# Review of a minibinder against human prostaglandin E synthase 2

The starting design is a helical minibinder of 81 residues, modelled against the glutaredoxin domain of human prostaglandin E synthase 2.

Target sequence: SAAQLSLSSRLQLTLYQYKTCPFCSKVRAFLDFHALPYQVVEVNPVRRAEIKFSSYRKVPILVAQEGESSQQLNDSSVIISALKTYLVSGQPLEEIITYYPAMK

Starting binder sequence: MNKKLEEAFELFLGDEPGDEPFLDALIAYVIFKSADGEKYKKKAEKFYKKYKKKIEEFYSKEQIEKIKKFAKKIAKKIANS

The predicted pose of the binder on its target:
């Protein structure tokens, strides 16, 4: 539509990471390349209190807020693939993630 | 029209890094299977064949069909834009 806003502006992204993790670096590189704004939460590798909310105990974790919905995407491959699908389709992330297996 | 298909091609089949790109491979295959142009179709088929075994190990037959239906919906949106 002529009034459609940039898909990137519809997402509020928070990346839970270890700065030195190569998988997290791949996610940051993807986000940076596509100009998707995000906040970073550095996870303490011993305490991991910052991801206490999550049953998935690894990083990266990307939490994406789109309007009233909030979606947790786990694992760098899932994160990147789901965001690619979002960017090409404009479909809600809430729907997109139903096509991805749950990551332990 | 063709511009959006090129953007999709670059996102899925470009030189972007990925750890486990088998999810991309399935979606890309379905999107570009119906693409007008041998260039896109050939690369998508090659990419899919590379990951076909991993895809089939990770997803059930029913899940693959659901993903195919979703990806066809995406392909129609790209074609109609």
């Amino acid at each position: 539509s002529a009034a459609q806003l940039s898909l990137s502006s519809r997402l509020q992204l928070t990346l839970y990471q270890y700065k030195t993790c190569p998988f997290c670096s791949k996610v940051r590189a993807f986000l940076d390349f596509h100009a998707l704004p995000y906040q970073v939460v550095e996870v303490n590798p011993v305490r991991r209190a910052e991801i206490k909310f999550s049953s998935y105990r690894k990083v990266p974790i990307l939490v994406a807020q789109e309007g009233e919905s909030s979606q947790q995407l786990n694992d760098s491959s899932v994160i990147i693939s789901a965001l690619k699908t979002y960017l090409v389709s404009g479909q809600p992330l809430e729907e997109i993630i139903t096509y991805y297996p749950a990551m332990k | 029209m063709n511009k959006k298909l090129e953007e999709a091609f670059e996102l899925f089949l470009g030189d972007e890094p990925g750890d486990e790109p088998f999810l991309d491979a399935l979606i890309a295959y379905v999107i570009f299977k119906s693409a007008d142009g041998e260039k896109y179709k050939k690369k998508a088929e090659k990419f899919y064949k590379k990951y076909k075994k991993k895809i089939e190990e990770f997803y059930s037959k029913e899940q693959i069909e659901k993903i195919k239906k979703f990806a066809k919906k995406i392909a129609k949106k790209i074609a109609n834009s």

Binder helix 1 sets Leu11 and Phe12 against target Lys84 and Val88. In the following loop and helix 2, binder Asp19 and Asp24 form salt bridges with target Lys26 and Lys84, respectively. Helix 4 lies across target Thr85, Ser89, Ile96 and Tyr99. All structures and outcomes here are computed predictions, not measurements.

Variant 1. E7K and E38K reverse two charges in helices 1 and 3, where neither glutamate has a steady target contact. Built into the starting design, the pair is predicted to preserve binding, and it is not kept. The variant cannot be placed reliably on the target, so its contacts offer no explanation.

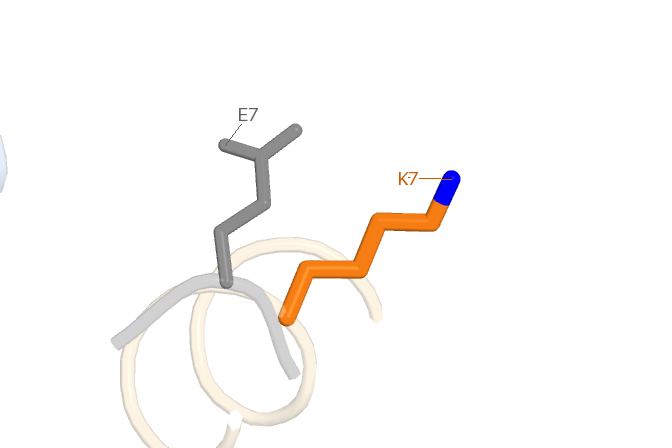
E7K, with the old side chain gray and the new one orange; target residues, blue in other close-ups, are too distant to be drawn. Throughout, dashed lines are the polar contacts of just the one model drawn; the text follows the consensus of the predictions, so the two can differ.

Variant 2. F12D, D19H and F70M alter three contact points. Binder Phe12 rests on target Lys84 and Val88, binder Asp19 bonds to target Lys26 and Ser76, and binder Phe70 covers target Thr85, Gln91, Ile96 and Tyr99. Predicted binding goes down, and the starting design stays. No dependable pose emerges. Losing two aromatic rings and a salt bridge is a plausible cause, but the effects cannot be separated.

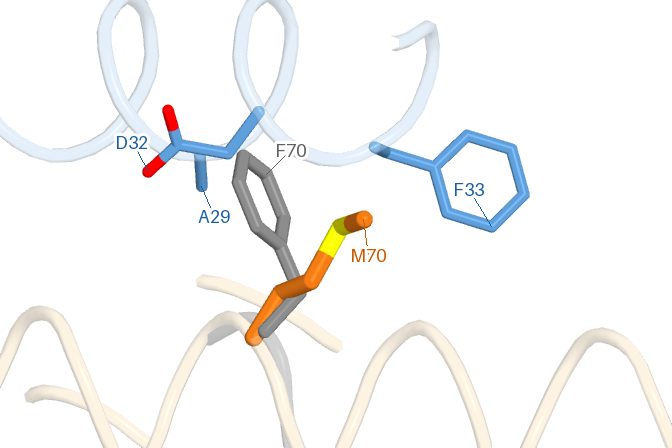
F70M near target Ala29, Asp32 and Phe33, with the old binder laid onto the new pose.

Variant 3. K66I and I74Q change helix 4, where Lys66 meets target Tyr99 and Ile74 meets target Ser89. Against the working design, this variant loses on predicted affinity and is set aside. Its placement is uncertain, and the cost could come from losing either the long lysine or the nonpolar isoleucine.

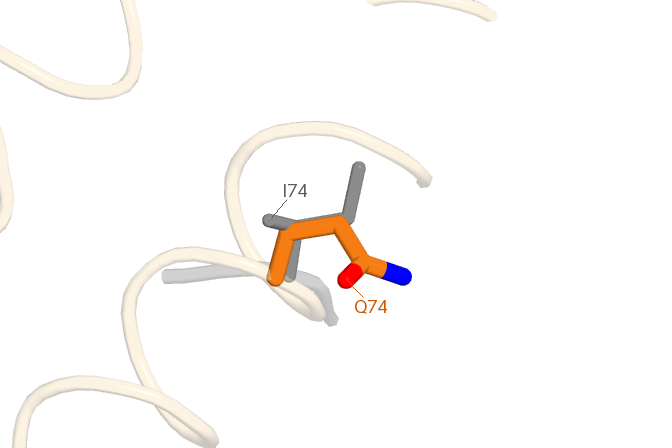
I74Q, with the old binder laid onto the new pose and no target residue near enough to draw.

Variant 4. F58K replaces a helix 3 phenylalanine that lies against target Pro101. The substitution is classed as affinity-enhancing in the prediction and enters the working design. Binder Lys58 only grazes target Asp75 and Ser77, while binder Lys66 gains a hydrogen bond to the backbone of target Thr98. A positive charge near the aspartate may help, though the benefit could also come from a shift in how the binder sits.

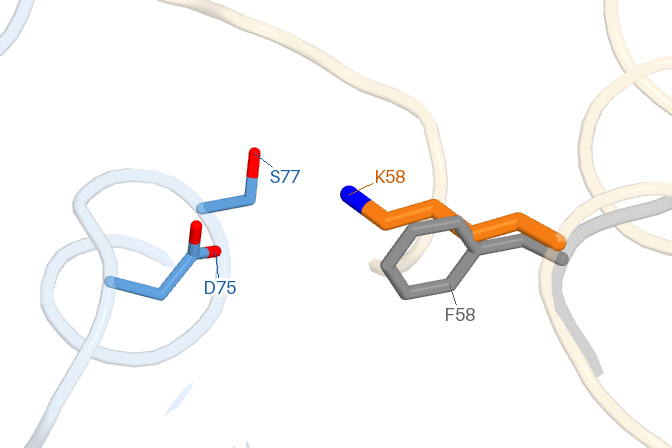
F58K near target Asp75 and Ser77, with the old binder laid onto the new pose.

Variant 5. F12E, E20W and I74Y come together. Binder Phe12 contacts target Lys84 and Val88, the binder's loop residue Glu20 now pairs with target Lys26, and binder Ile74 touches target Thr85 and Ser89. Binding is expected to deteriorate sharply, and the variant is dropped. Without a trustworthy pose the cause is open, but an acid would suit the nonpolar valine poorly, and tryptophan cannot keep the salt bridge.

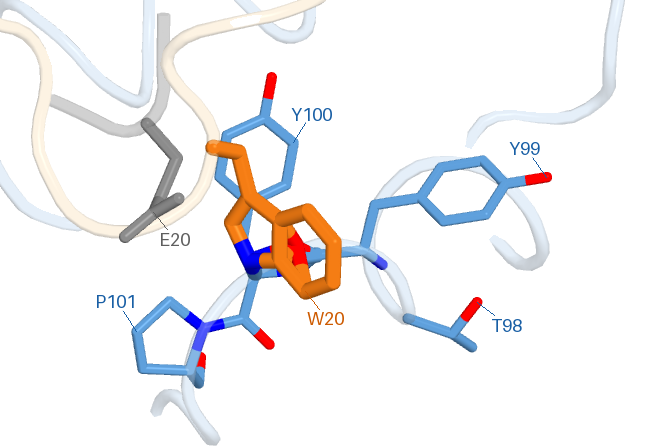
E20W near target Thr98, Tyr99, Tyr100 and Pro101, with the old binder laid onto the new pose.

Variant 6. L11I and F70L exchange hydrophobic residues in helices 1 and 4. Binder Leu11 touches target Leu87 and Val88 and makes a backbone hydrogen bond to target Lys84, while binder Phe70 sits on target Thr85, Ile96 and Tyr99. Built into the working design, the pair tightens modelled binding, and both are carried forward. Ile11 keeps its predecessor's contacts and adds packing against target Lys84, while Leu70 trades target Ile96 for Tyr100. Binder Ile67 also reaches that tyrosine, and binder Lys69 meets target Tyr99. The smaller residue at position 70 may let helix 4 settle onto the two rings, although neither substitution is tested alone here.

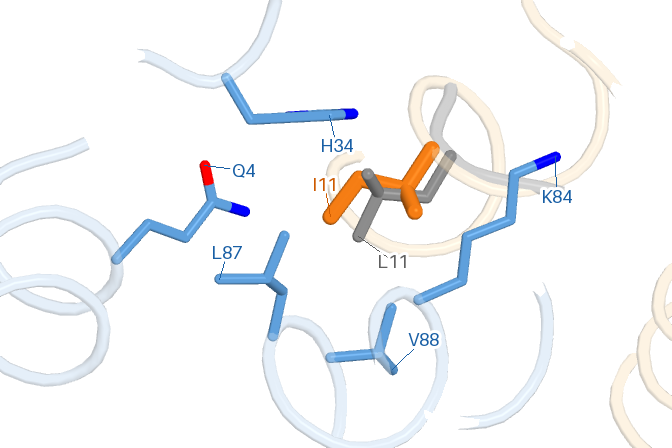
L11I among target Gln4, His34, Lys84, Leu87 and Val88.

Variant 7. E7R, F12Y and I67L involve the same two helices. Binder Glu7 hydrogen-bonds to target Ser1, binder Phe12 lies on target Lys84 and Val88, and binder Ile67 touches target Tyr100. Computed binding goes up by a large margin, and all three join the working design. Arg7 hydrogen-bonds to target Gln4, and Leu67 stays on target Tyr100. Tyr12 retains the ring's contacts and adds both packing and a hydrogen bond with target Thr85. Gaining a polar bond without giving up the ring is an attractive explanation, but the credit belongs to the set.

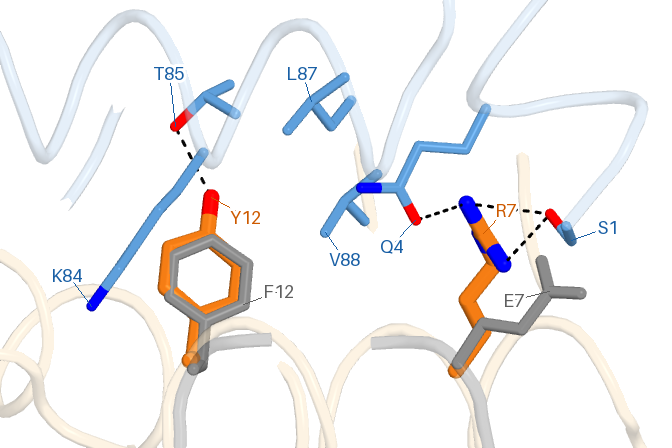
F12Y and E7R with target Ser1, Gln4, Lys84, Thr85, Leu87 and Val88.

Variant 8. I11L restores the original residue where binder Ile11 contacts target Lys84, Leu87 and Val88. The variant loses to the working design on predicted affinity, so isoleucine stays. Leu11 regains the backbone hydrogen bond to target Lys84 but leaves target Leu87. Binder Tyr12 also loses target Val88, and binder Glu20 loses its salt bridge. The beta-branched isoleucine seems to fit this patch better, which suggests that shape matters even between isomers.

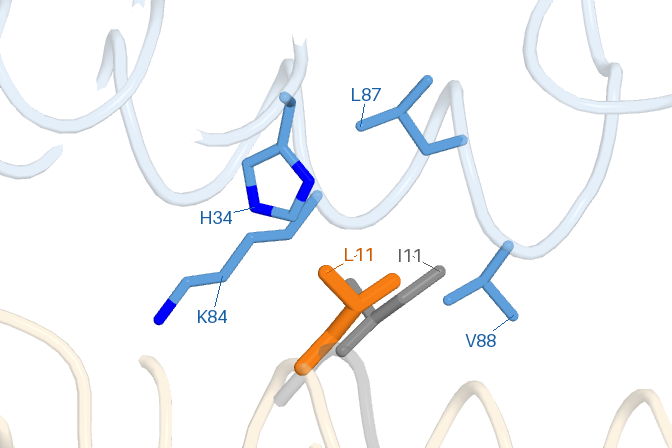
I11L beside target His34, Lys84, Leu87 and Val88.

Variant 9. K66R changes the helix 4 lysine that hydrogen-bonds to the backbone of target Thr98 and leans on target Tyr99. The prediction classes it as affinity-neutral, and lysine is retained. Arg66 keeps the hydrogen bond without the tyrosine contact, suggesting that either long, positively charged donor can serve.

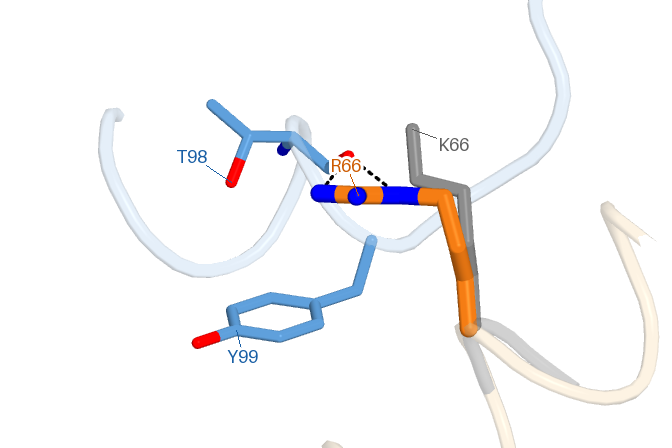
K66R beside target Thr98 and Tyr99.

Variant 10. Q63V and L70Y both fall in helix 4, where Gln63 touches target Pro101 and Leu70 touches target Thr85, Tyr99 and Tyr100. Binding is predicted to deteriorate, and neither is adopted. Val63 keeps the proline contact, but Tyr70 reaches target Ile96 in place of Tyr100, as phenylalanine did. This hints that an aromatic ring suits the site less well than leucine, though the valine may share the blame.

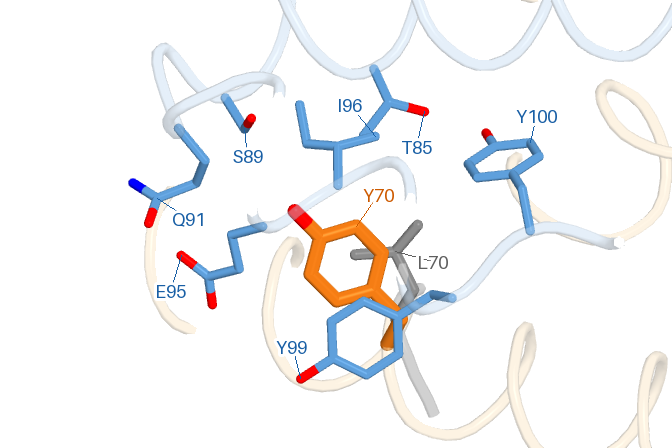
L70Y among target Thr85, Ile96, Tyr99, Tyr100 and their neighbours.

Variant 11. P17V replaces a loop proline that rests on target Ala29. Introduced into the working design, it preserves modelled binding and is not taken up. Val17 has no steady target contact. Binder Asp15 gains a salt bridge with target Lys84 as binder Glu20 loses one with target Lys26, so the loop's gains and losses may cancel.

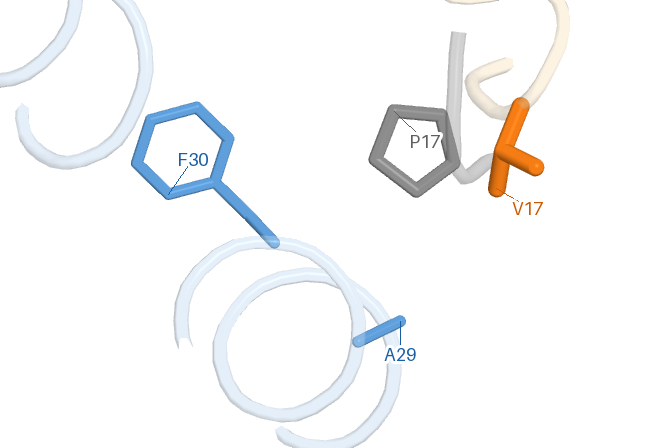
P17V near target Ala29 and Phe30.

Variant 12. K69W and K77L put hydrophobic residues in place of two helix 4 lysines, which touch target Tyr99 and Gln91, respectively. Predicted binding goes down steeply, and the lysines stay. The variant has no reliable placement. Tryptophan may be too bulky, or the lost charges may matter near target Glu95, but no contacts confirm either idea.

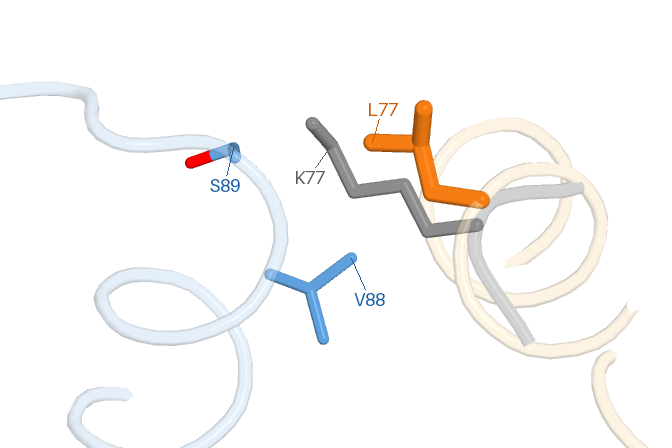
K77L near target Val88 and Ser89, with the old binder laid onto the new pose.

Variant 13. Y12S and K66I remove the binder's ring on target Lys84, Thr85 and Val88 and its lysine at target Thr98 and Tyr99. Against the working design, the variant loses heavily on computed affinity and is discarded. Its pose is unresolved, but serine cannot cover the same surface as tyrosine, and an isoleucine side chain cannot donate a hydrogen bond. Either loss could contribute.

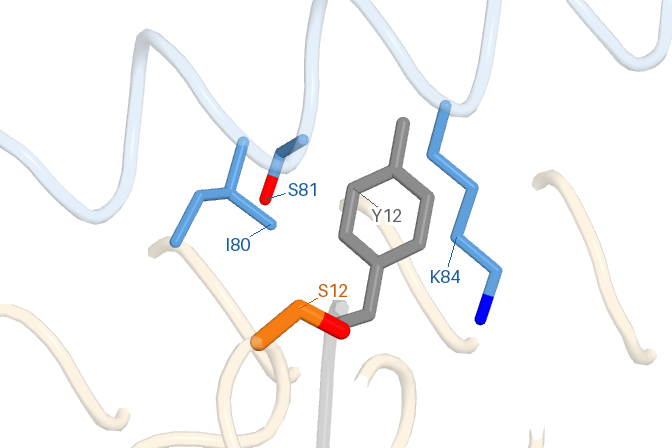
Y12S near target Ile80, Ser81 and Lys84, with the old binder laid onto the new pose.

Variant 14. A8F enlarges a helix 1 alanine facing target Val88, and K66I again removes the lysine bonded to target Thr98. Binding is expected to deteriorate greatly, so the working design stands. No convincing pose is found, though phenylalanine may crowd the valine. Every variant containing K66I fares worse, which casts suspicion on that substitution without isolating it.

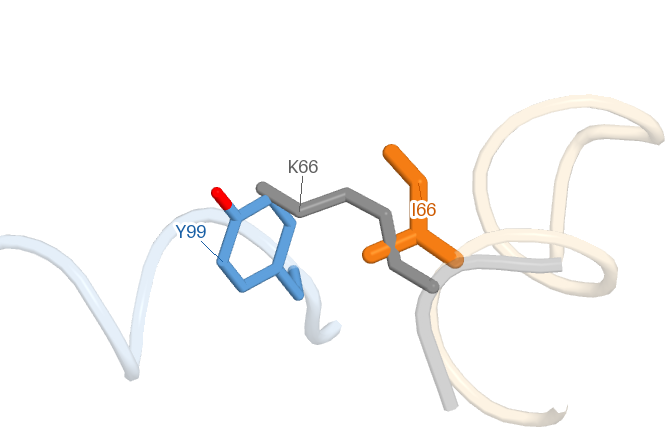
K66I near target Tyr99, with the old binder laid onto the new pose.

Variant 15. D15E and P21Y alter the loop after helix 1, and Q63S alters helix 4. Binder Asp15 just brushes target Phe33, binder Pro21 has no steady partner, and binder Gln63 touches target Pro101. The set is predicted to be affinity-neutral and is not kept. Glu15 lies against target Phe33, and Tyr21 meets target Ile80 and hydrogen-bonds to the backbone of target Lys26. Ser63 makes only glancing contact, and binder Leu23 and Ile74 lose some packing, which may offset the loop's gains.

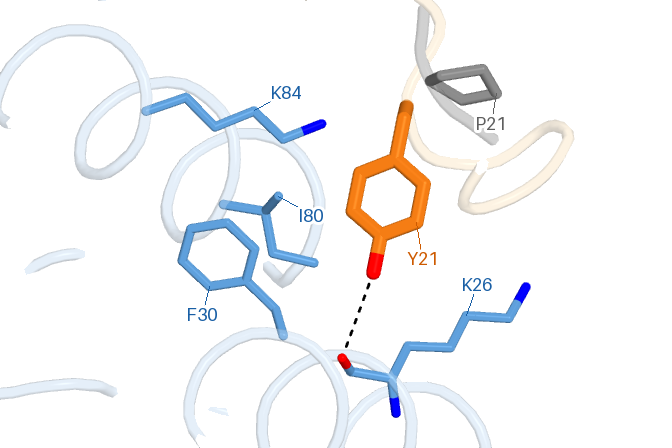
P21Y with target Lys26, Phe30, Ile80 and Lys84.

The best design overall is variant 7, which carries E7R, L11I, F12Y, F58K, I67L and F70L. It is predicted to bind far better than the start, with a confidently modelled interface.

Final binder sequence: MNKKLERAFEIYLGDEPGDEPFLDALIAYVIFKSADGEKYKKKAEKFYKKYKKKIEEKYSKEQIEKLKKLAKKIAKKIANS

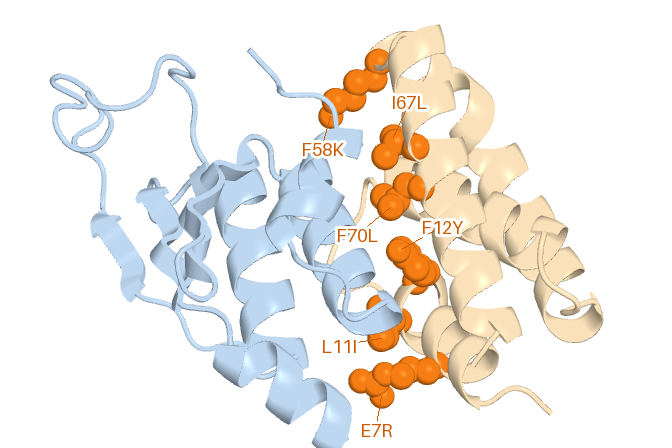
The final complex, with the target pale blue, the binder pale orange and the side chains that differ from the start as orange spheres.

The predictions favor a binder that covers two neighbouring patches. At target Lys84, Thr85, Leu87 and Val88, they prefer isoleucine to leucine at binder position 11. They also favor a small residue at 8, an aromatic ring able to hydrogen-bond at 12, and arginine at 7, although that evidence comes from combined substitutions. At target Thr98 to Pro101, the favored arrangement has leucines at binder positions 67 and 70 and a long, positive donor at 66, with lysines kept at 69 and 77. Lysine is also preferred to phenylalanine at 58. Binder Leu23 and Ile27 add nonpolar contact with target Tyr100, while binder Glu20, Asp24 and Lys73 pair with target Lys26, Lys84 and Glu95, respectively.

The predictions disfavor combinations that put an acid or serine at binder position 12, a bulky ring at 8, 20 or 70, isoleucine at 66, glutamine or tyrosine at 74, or hydrophobic residues at 69 and 77. The substitutions tried at loop positions 15, 17 and 21 appear tolerated but bring no predicted gain.